The target is a BFN domain-containing protein from Thermotogota.

Target sequence, possibly a single domain of the protein: MLQVRLRGLALDQSNSPVVILEVEKTNKGFGIWIGPFEAEALALAISGKDFPRPLTYDLFVNTVTQLGGVFEKAVIGQVKDNVYYASLHLQDRTGQLYVVDARPSDCLVLAVKKGFPIFVEDSVFKESSIDLSNLQTDALQHGQEEDTEGFKKFVENLDIEELKKHFRSKEDDSETS

Starting minibinder sequence: MKNEELASRLIKFYEDGSNITIDFYKDKKTGKIVSMKVYSEGKEATPEEVLKVIREFLLILNR

Predicted starting complex, target first:
């Protein structure tokens, strides 16, 4: 098993949320498309924003810990037809292990909140991971899709010089409300 | 006020707790990307790093 780390979040051109995962000690990563509620929950967990009432994930964590449970790890163990299967590994007060079926998105939210590691099985790593060290602009040109053509053309023409034309101070640009 | 809407958002998290966010906007009438805004917390958003983030995420999103 290889440990993964949350590299980022994205909205694709269809406004669909995606978690971007990095496989530690490699130059590889992969994405998992998730639902909008899971994406919002993950973003809130990362921000550390407190709410007056517990959210569903907080209720789950509180329930496990009040029963004496400890979060050990999560494992993304299988991918089939672009559906990712994960398991949450828990221990009770006696150290007995429990393996609970879970979505990767829920495991990520819980891991951000509780700090336990997430792993990917070798089979999932081999099937899903792509090399991020070879940043080829030609790949964007060959991977054209109909509903993304304007965005891909804009990005394909980006370079350092063109990017500088769009680069601005965050404070100056963001204060127009 | 503007005739633009968010087309895509990329957020990279760094191990030190910093992040870079890149927003792409499209013109509502034409659907063409017309602007890009960059935000950061705890990290300098240099043009080189921003381009790297864009390319990395697009490799994954276009898979």
């Amino acid at each position: 098993m290889l440990q993964v780390r949350l590299r980022g979040l994205a909205l694709d051109q269809s406004n669909s949320p995606v978690v971007i995962l990095e496989v530690e000690k490699t130059n590889k990563g992969f994405g998992i498309w998730i639902g909008p509620f899971e994406a919002e929950a993950l973003a809130l967990a990362i921000s550390g924003k407190d709410f007056p009432r517990p959210l569903t994930y907080d209720l789950f964590v509180n329930t496990v810990t009040q029963l004496g449970g400890v979060f050990e790890k999560a494992v993304i163990g299988q991918v089939k037809d672009n559906v990712y299967y994960a398991s949450l590994h828990l221990q009770d007060r006696t150290g007995q292990l429990y393996v609970v079926d879970a979505r990767p998105s829920d495991c990520l939210v819980l891991a951000v909140k509780k700090g336990f590691p997430i792993f990917v099985e070798d089979s999932v790593f081999k099937e899903s991971s792509i090399d991020l060290s070879n940043l080829q602009t030609d790949a964007l040109q060959h991977g054209q899709e109909e509903d993304t053509e304007g965005f891909k053309k804009f990005v394909e023409n980006l370079d350092i010089e063109e990017l500088k034309k769009h680069f601005r101070s965050k404070e100056d640009d963001s204060e127009t409300s | 006020m503007k005739n633009e809407e968010l087309a895509s958002r990329l957020i990279k998290f760094y191990e030190d707790g910093s992040n870079i966010t890149i927003d792409f906007y499209k013109d509502k009438k034409t659907g063409k990307i017309v602007s890009m805004k960059v935000y950061s917390e705890g990290k300098e958003a240099t043009p080189e790093e921003v381009l790297k983030v864009i390319r990395e995420f697009l490799l994954i999103l276009n898979r």

All structures and binding effects here are computed estimates, and only experiments could confirm them.

If the starting design, our first baseline, differs only by L61I, how does its affinity compare? Predicted affinity is roughly unchanged. Leu61, on the binder's helix, rests against the target's Ala10 and Val18, while isoleucine reaches Asp12 instead. The two side chains are similar in size and equally nonpolar, which may be why the exchange matters so little. The baseline keeps leucine.

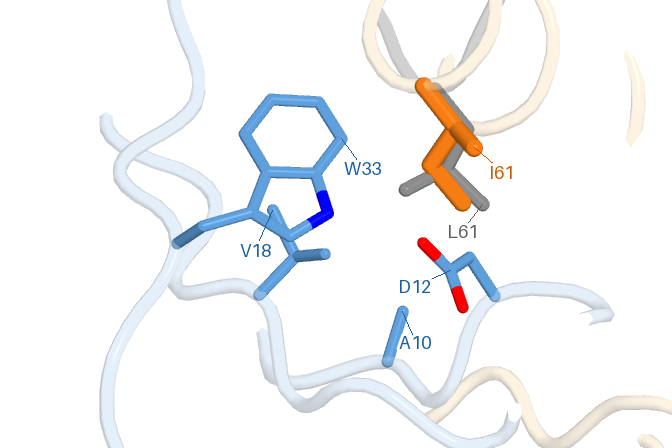
L61I, with the old side chain in gray, the new one in orange, and the target's Ala10, Asp12, Val18 and Trp33 in blue. Throughout, dashed lines are the polar contacts of just the one model drawn; the text goes by what most predictions agree on, which may be fewer bonds.

What does L59D/L61K do to affinity? Predicted affinity falls sharply. In the baseline, these helix leucines meet nonpolar target residues: Leu59 touches Leu135, and Leu61 touches Ala10 and Val18. The mutant has no reliably modelled position on the target. Charged groups are costly to remove from water, so they probably suit these surfaces poorly, though we cannot divide the blame between the changes.

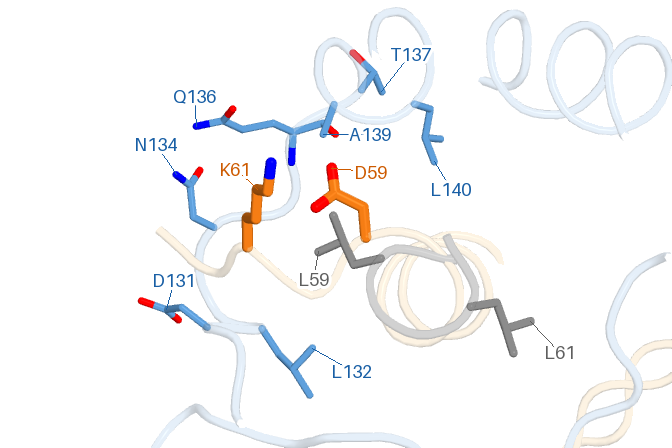
L59D/L61K laid onto the baseline's pose, near target residues including Leu132, Ala139 and Leu140.

Would you class E48L/K52D as enhancing, reducing or neutral? It is predicted to reduce affinity. On the binder's helix, Glu48 lies against the target's Ile160, and Lys52 has no lasting partner. Leucine might seem a natural match for Ile160, yet it loses that contact, while Asp52 only grazes the target's Leu135. The lost contact may contribute, but neither change is tested alone.

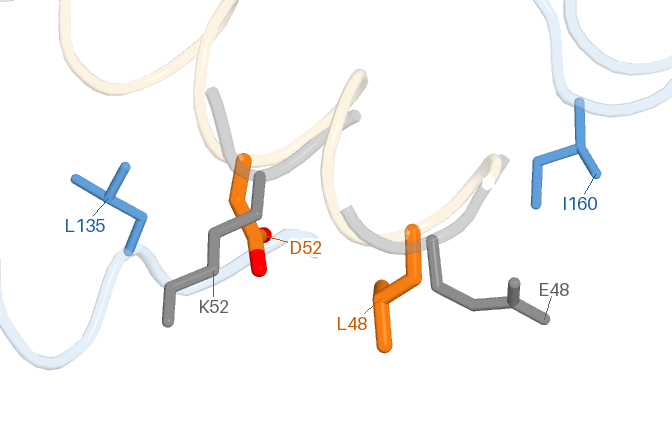
E48L/K52D with the target's Leu135 and Ile160.

Suppose the only change is I60D: where does affinity stand? It is predicted to be far lower than the baseline's. Ile60 extends from the binder's helix into a hydrophobic cluster formed by the target's Ile20, Phe30, Ile130 and Leu132. With aspartate there, no dependable complex emerges. The likely reason is that a short, charged side chain gives up the nonpolar contact and finds nothing in the cluster to compensate its charge.

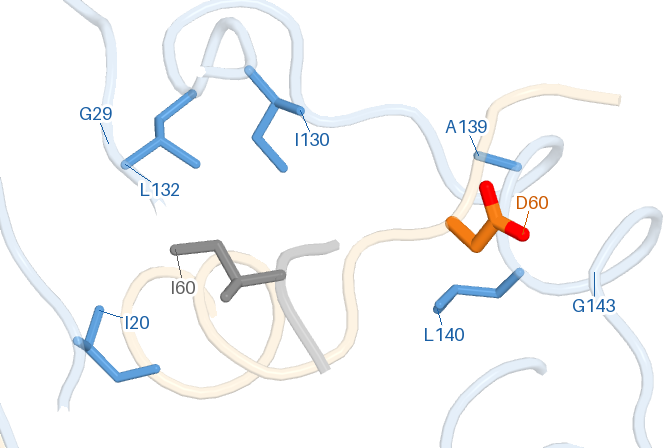
I60D laid onto the baseline's pose, with target residues including Ile20, Gly29, Ile130 and Leu132.

How does affinity respond to S8M/K26R? Predicted affinity rises. Ser8, on the binder's first strand, hydrogen-bonds to the backbone of the target's Leu11. Methionine trades that bond for a longer reach, lying against the target's Asp12, Gln13 and Phe151. On the second strand, Lys26 has no regular partner, whereas arginine hydrogen-bonds to the backbone of the target's Gln13. Elsewhere, the binder's Pro47 gains the target's Ile160, and its Leu61 gains Trp33. Either change could be responsible, and both enter the new baseline.

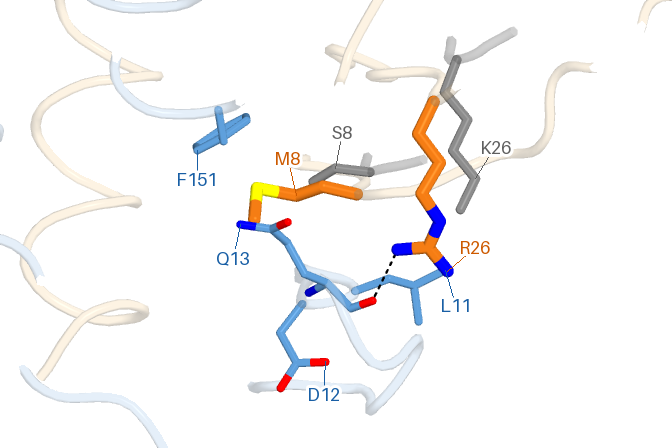
S8M/K26R with the target's Leu11, Asp12, Gln13 and Phe151.

Is I33V/M36Q favorable, unfavorable or neutral? The prediction is unfavorable, with weaker binding. Ile33, in a binder loop, leans on the target's Phe151 and Phe154, while Met36, on the third strand, meets Phe154, Leu163 and His166. In the mutant, valine only brushes the target's Ile160 and glutamine lies against Val155. The binder shifts, gaining contacts with the target's Leu9 and Ala10 but losing its hold on Gln13. Together, a smaller side chain and a more polar one probably cover the target's hydrophobic helical surface less well.

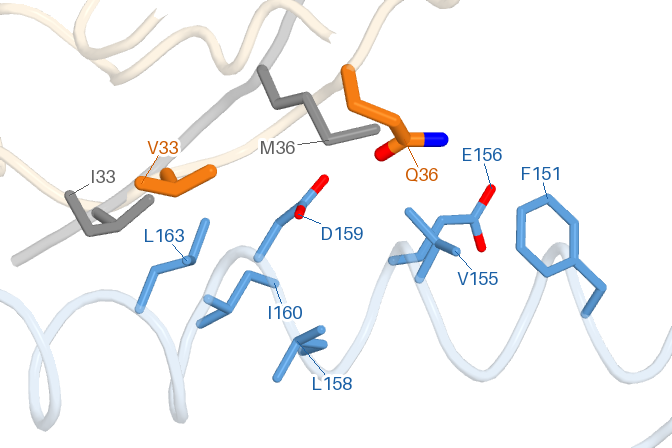
I33V/M36Q with target residues including Phe151, Val155, Ile160 and Leu163.

Imagine the baseline carrying V50R/L59F: does it bind more or less tightly? It is predicted to bind far less tightly. On the binder's helix, Val50 sits against the target's Phe167, and Leu59 now only skims Ile130, Asp131, Asn134 and Ala139. The mutant adopts a different pose, in which neither new residue keeps a partner. A long, charged residue at 50 or a bulky ring at 59 could each disturb the fit, and this pairing cannot separate them.

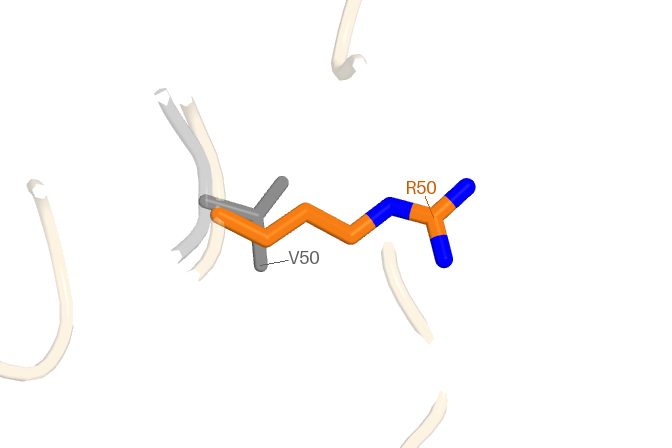
V50R, with the old binder laid onto the new pose and no target residue close enough to draw.

What is the effect of N62S? There is no discernible effect on predicted affinity. Asn62, at the end of the binder's helix, just reaches the target's Leu140, and serine makes similarly faint contact with Ala139, Leu140, Gly143 and Lys152. The binder's Leu51 and Leu59 pick up contacts without evident benefit. Position 62 seems peripheral enough to accept either small polar residue, and the baseline stays as it is.

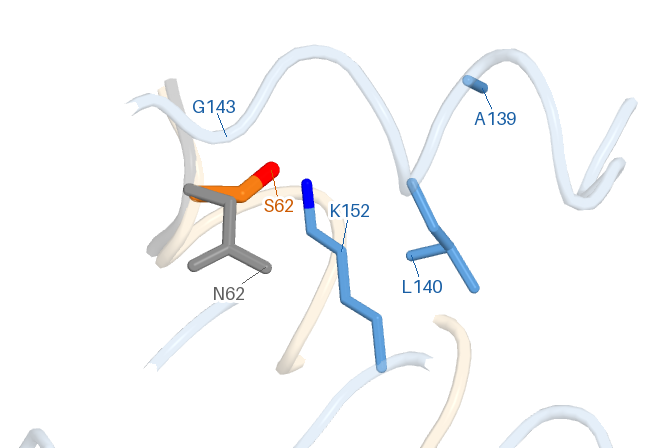
N62S with the target's Ala139, Leu140, Gly143 and Lys152.

Which class does K52R/L59F belong to? It is strongly affinity-reducing in the prediction. Binder position 52 has no consistent contact as either lysine or arginine. Phe59 loses even the light touch that leucine makes around the target's Ile130 and Ala139, and the binder takes up a different pose. Both mutants containing L59F fare badly, which casts suspicion on the ring, although it is never tested by itself.

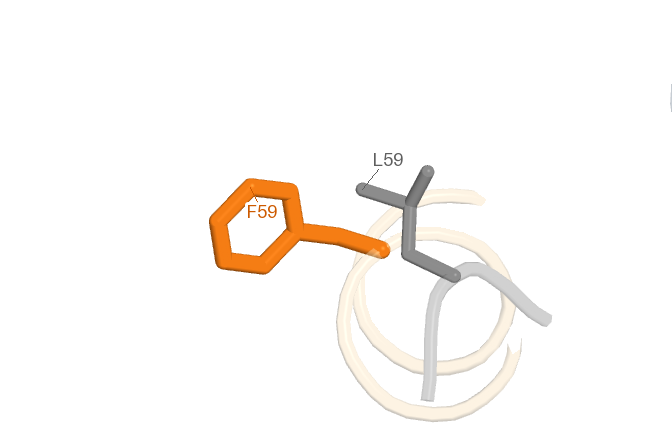
L59F, with the old binder laid onto the new pose and no target residue near enough to show.

If F24Y is the sole difference, how does affinity compare with the baseline's? Predicted affinity is much lower. Phe24, on the binder's second strand, nestles against the target's Phe151 and Phe154. Tyrosine adds only a hydroxyl, yet the pose changes and the residue has no stable target contact. A plausible explanation is that this aromatic cluster offers the hydroxyl neither room nor a hydrogen-bond partner.

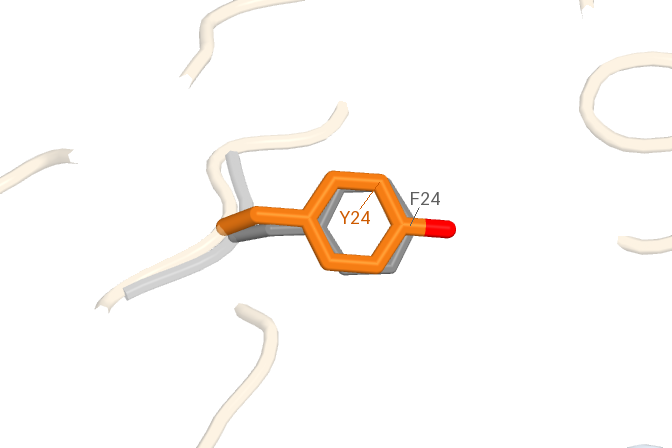
F24Y, with the old binder laid onto the new pose and no target residue within drawing range.

Does L59I alter affinity? Not noticeably, according to the prediction. Leucine at this helix position skirts the target's Ile130, Asp131, Asn134 and Ala139, while isoleucine settles against Leu135. Rearranging the same nonpolar bulk appears to be tolerated without offering an advantage, so the change is not carried forward.

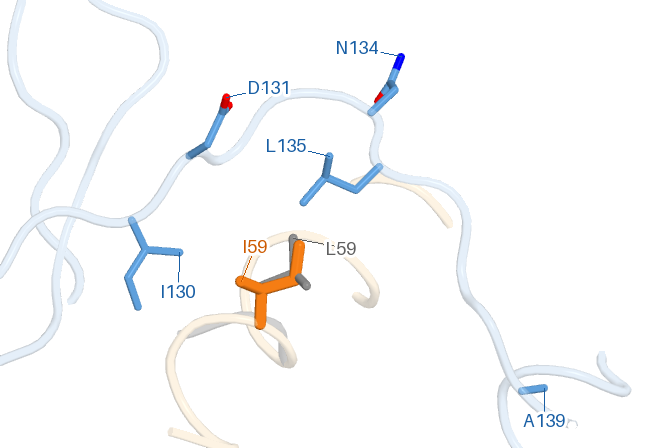
L59I with the target's Ile130, Asp131, Asn134, Leu135 and Ala139.

Should we call F57Y enhancing, reducing or neutral? Its predicted effect is neutral. Phe57, on the binder's helix, lies over the target's Arg7, Gly8 and Ile20. Tyrosine stays against Arg7 and Ile20 and hydrogen-bonds to the Arg7 backbone, while the binder's Phe13 loses its side-chain contact with Arg7. Unlike at position 24, the hydroxyl finds a partner, which may explain why it is tolerated. The baseline retains phenylalanine.

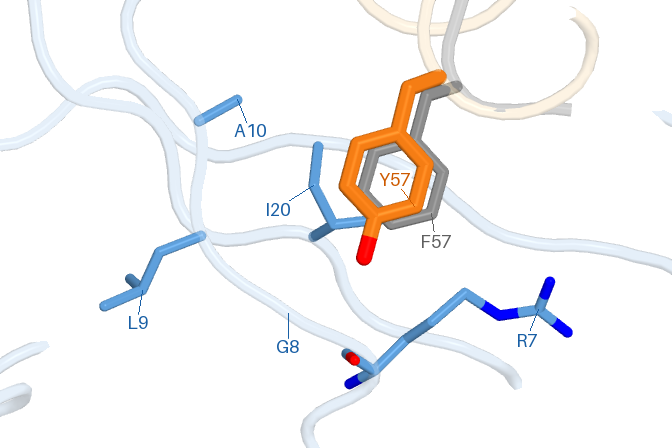
F57Y with the target's Arg7, Gly8, Leu9, Ala10 and Ile20.

Picture a mutant with only R63I: is its affinity higher or lower? The two designs have comparable predicted affinity. Arg63, the binder's last residue, hydrogen-bonds to the backbone of the target's Ser128 and rests on Ile130. Isoleucine instead meets the target's Phe151 and makes a backbone hydrogen bond to His142, while the binder's Leu61 loses touch with Ala10. The chain end seems able to swap one set of partners for another, and arginine stays.

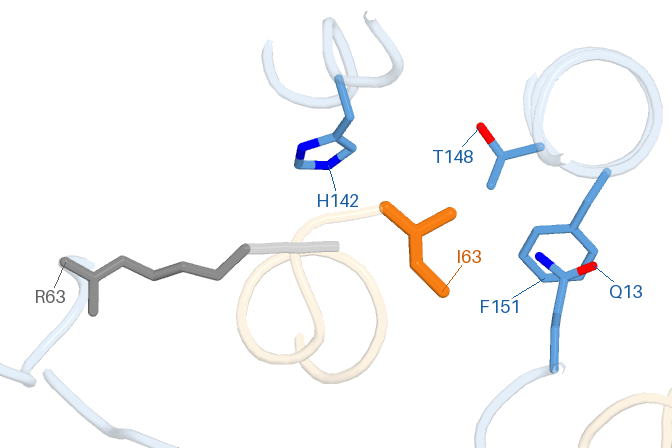
R63I, with the old binder laid onto the new pose, near the target's Gln13, His142, Thr148 and Phe151.

What happens to affinity with I11R? Predicted affinity holds about level. Ile11, on the binder's first strand, pairs backbone to backbone with the target's Leu9 and also touches it with its side chain. Arginine gives up the side-chain contact but preserves the hydrogen bond. Strand pairing uses main-chain atoms, which probably explains how so different a residue is accepted. The baseline is unchanged.

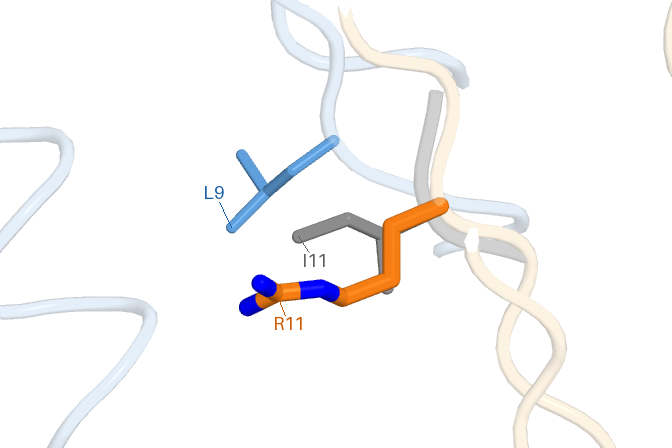
I11R beside the target's Leu9.

How would you classify M8F? It is predicted to reduce affinity greatly. Met8, on the binder's first strand, fits against the target's Asp12, Gln13 and Phe151. Phenylalanine keeps Asp12 but otherwise meets Leu163, and the binder shifts. Although contacts appear with the target's Ala10 and Leu140, the binder's Arg26 loses its bond to Gln13 and its Leu61 leaves Trp33. A rigid ring probably cannot follow the contour that flexible methionine does.

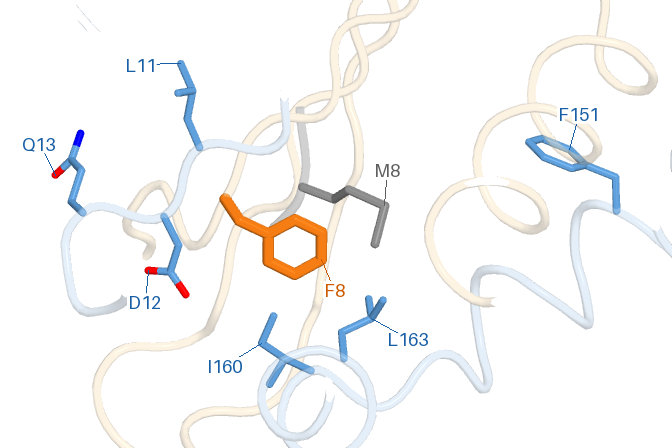
M8F with target residues including Asp12, Gln13, Phe151 and Leu163.

Take the baseline with L59A alone: how does it compare? Its predicted affinity is higher. Leucine makes only glancing contact with the target's Ile130, Asp131, Asn134 and Ala139, whereas alanine tucks against Leu135. Nearby, the binder's Glu56 gains the target's Leu132, and its Ile60 gains Gly29 and Ile130. Isoleucine at 59 also reaches Leu135 without a benefit, so that contact is unlikely to be the whole explanation. More probably, a small residue lets the helix seat its neighbors better. This mutant becomes the baseline.

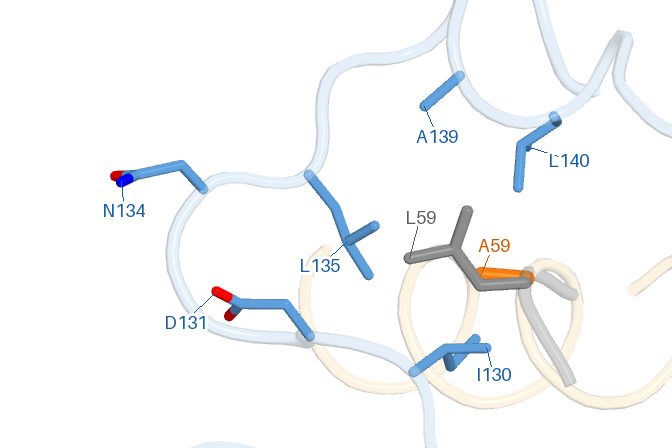
L59A with target residues including Ile130, Asn134, Leu135 and Ala139.

What effect does F24Y/N62A have? Predicted affinity decreases. The binder's Phe24 contacts the target's Phe151 and Phe154, but tyrosine only grazes Val155 and Leu158. At the helix end, alanine loses Asn62's faint contacts with the target's Leu140, His142 and Gly143. The pose shifts, separating the binder's Met36 from His166 and its Ile60 from Gly29. Given its earlier result alone, F24Y is the likelier cause, although N62A may contribute.

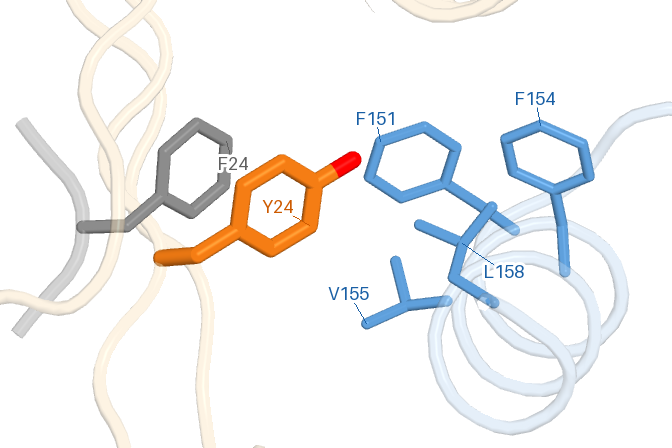
F24Y with the target's Phe151, Phe154, Val155 and Leu158.

Is K12R enhancing, reducing or neutral? It is predicted to enhance affinity. At this position on the binder's first strand, lysine and arginine both lie against the target's Arg7, despite sharing its positive charge. The only new feature is that the binder's Lys52 also comes near Arg7, another like-charge pairing. Arginine side chains can stack on one another, but these contacts do not explain the gain. K12R joins the baseline.

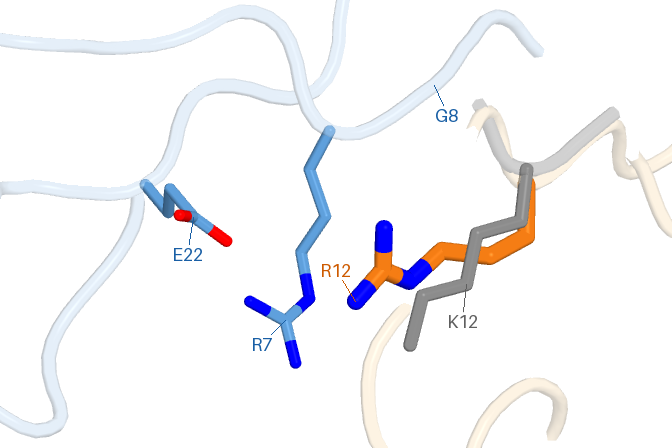
K12R with the target's Arg7, Gly8 and Glu22.

If we introduce only E56K, how does affinity compare? It is predicted to be far below the baseline's. Glu56, on the binder's helix, forms a salt bridge with the target's Arg7 and lies against Leu132 and Leu135. With lysine, the binder cannot be placed on the target with any certainty. Reversing the charge probably turns attraction into repulsion, at a spot where the binder's Arg12 and Lys52 already bring positive charge close to Arg7.

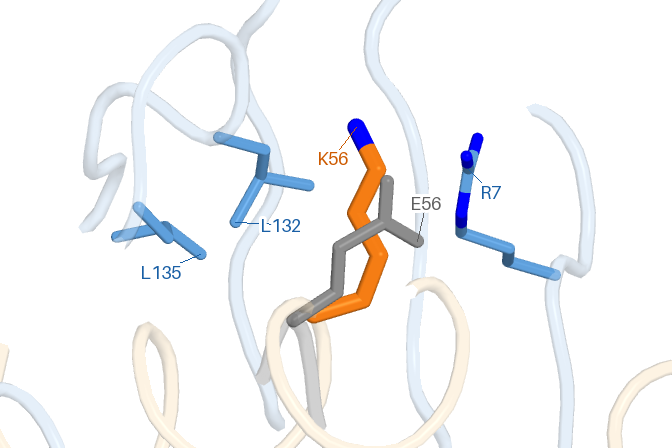
E56K laid onto the baseline's pose, with the target's Arg7, Leu132 and Leu135.

The best design overall carries S8M/K12R/K26R/L59A. It is predicted to bind far better than the starting design, and its interface is modelled with confidence.

Final sequence: MKNEELAMRLIRFYEDGSNITIDFYRDKKTGKIVSMKVYSEGKEATPEEVLKVIREFLAILNR

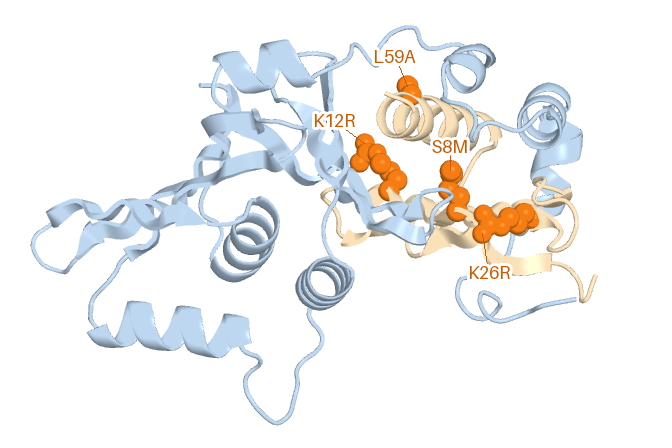
The whole final complex, with the target in pale blue, the binder in pale orange, and side chains that differ from the start as orange spheres.

So what does this target want from a binder? The predictions favor a strand that pairs with the backbone of the target's Arg7, Leu9 and Leu11 through binder positions 13, 11 and 9, with some freedom of side chain at 11. They also favor nonpolar cover for the target's hydrophobic patches. The binder's Ile60 fills the cluster of Ile20, Phe30, Ile130 and Leu132, and its Leu61 covers Ala10, Val18 and Trp33. Its Phe24, Ile33, Met36 and Val50 face the surface running from the target's Phe151 to Phe167.

Around the target's Arg7, the predictions favor glutamate at binder position 56, arginine over lysine at 12, and either phenylalanine or tyrosine at 57. Near the target's Gln13, they favor flexible Met8 together with Arg26. Position 59 does best with a small alanine, while 62 and 63 tolerate some variation.

The changes to avoid, by these predictions, are a negative charge at 60, a positive charge at 56, a hydroxyl on the ring at 24 and a phenyl ring at 8. Tested only in combination, bulk at 59, charges at 50, 59 or 61, and the pairs I33V/M36Q and E48L/K52D also look unfavorable.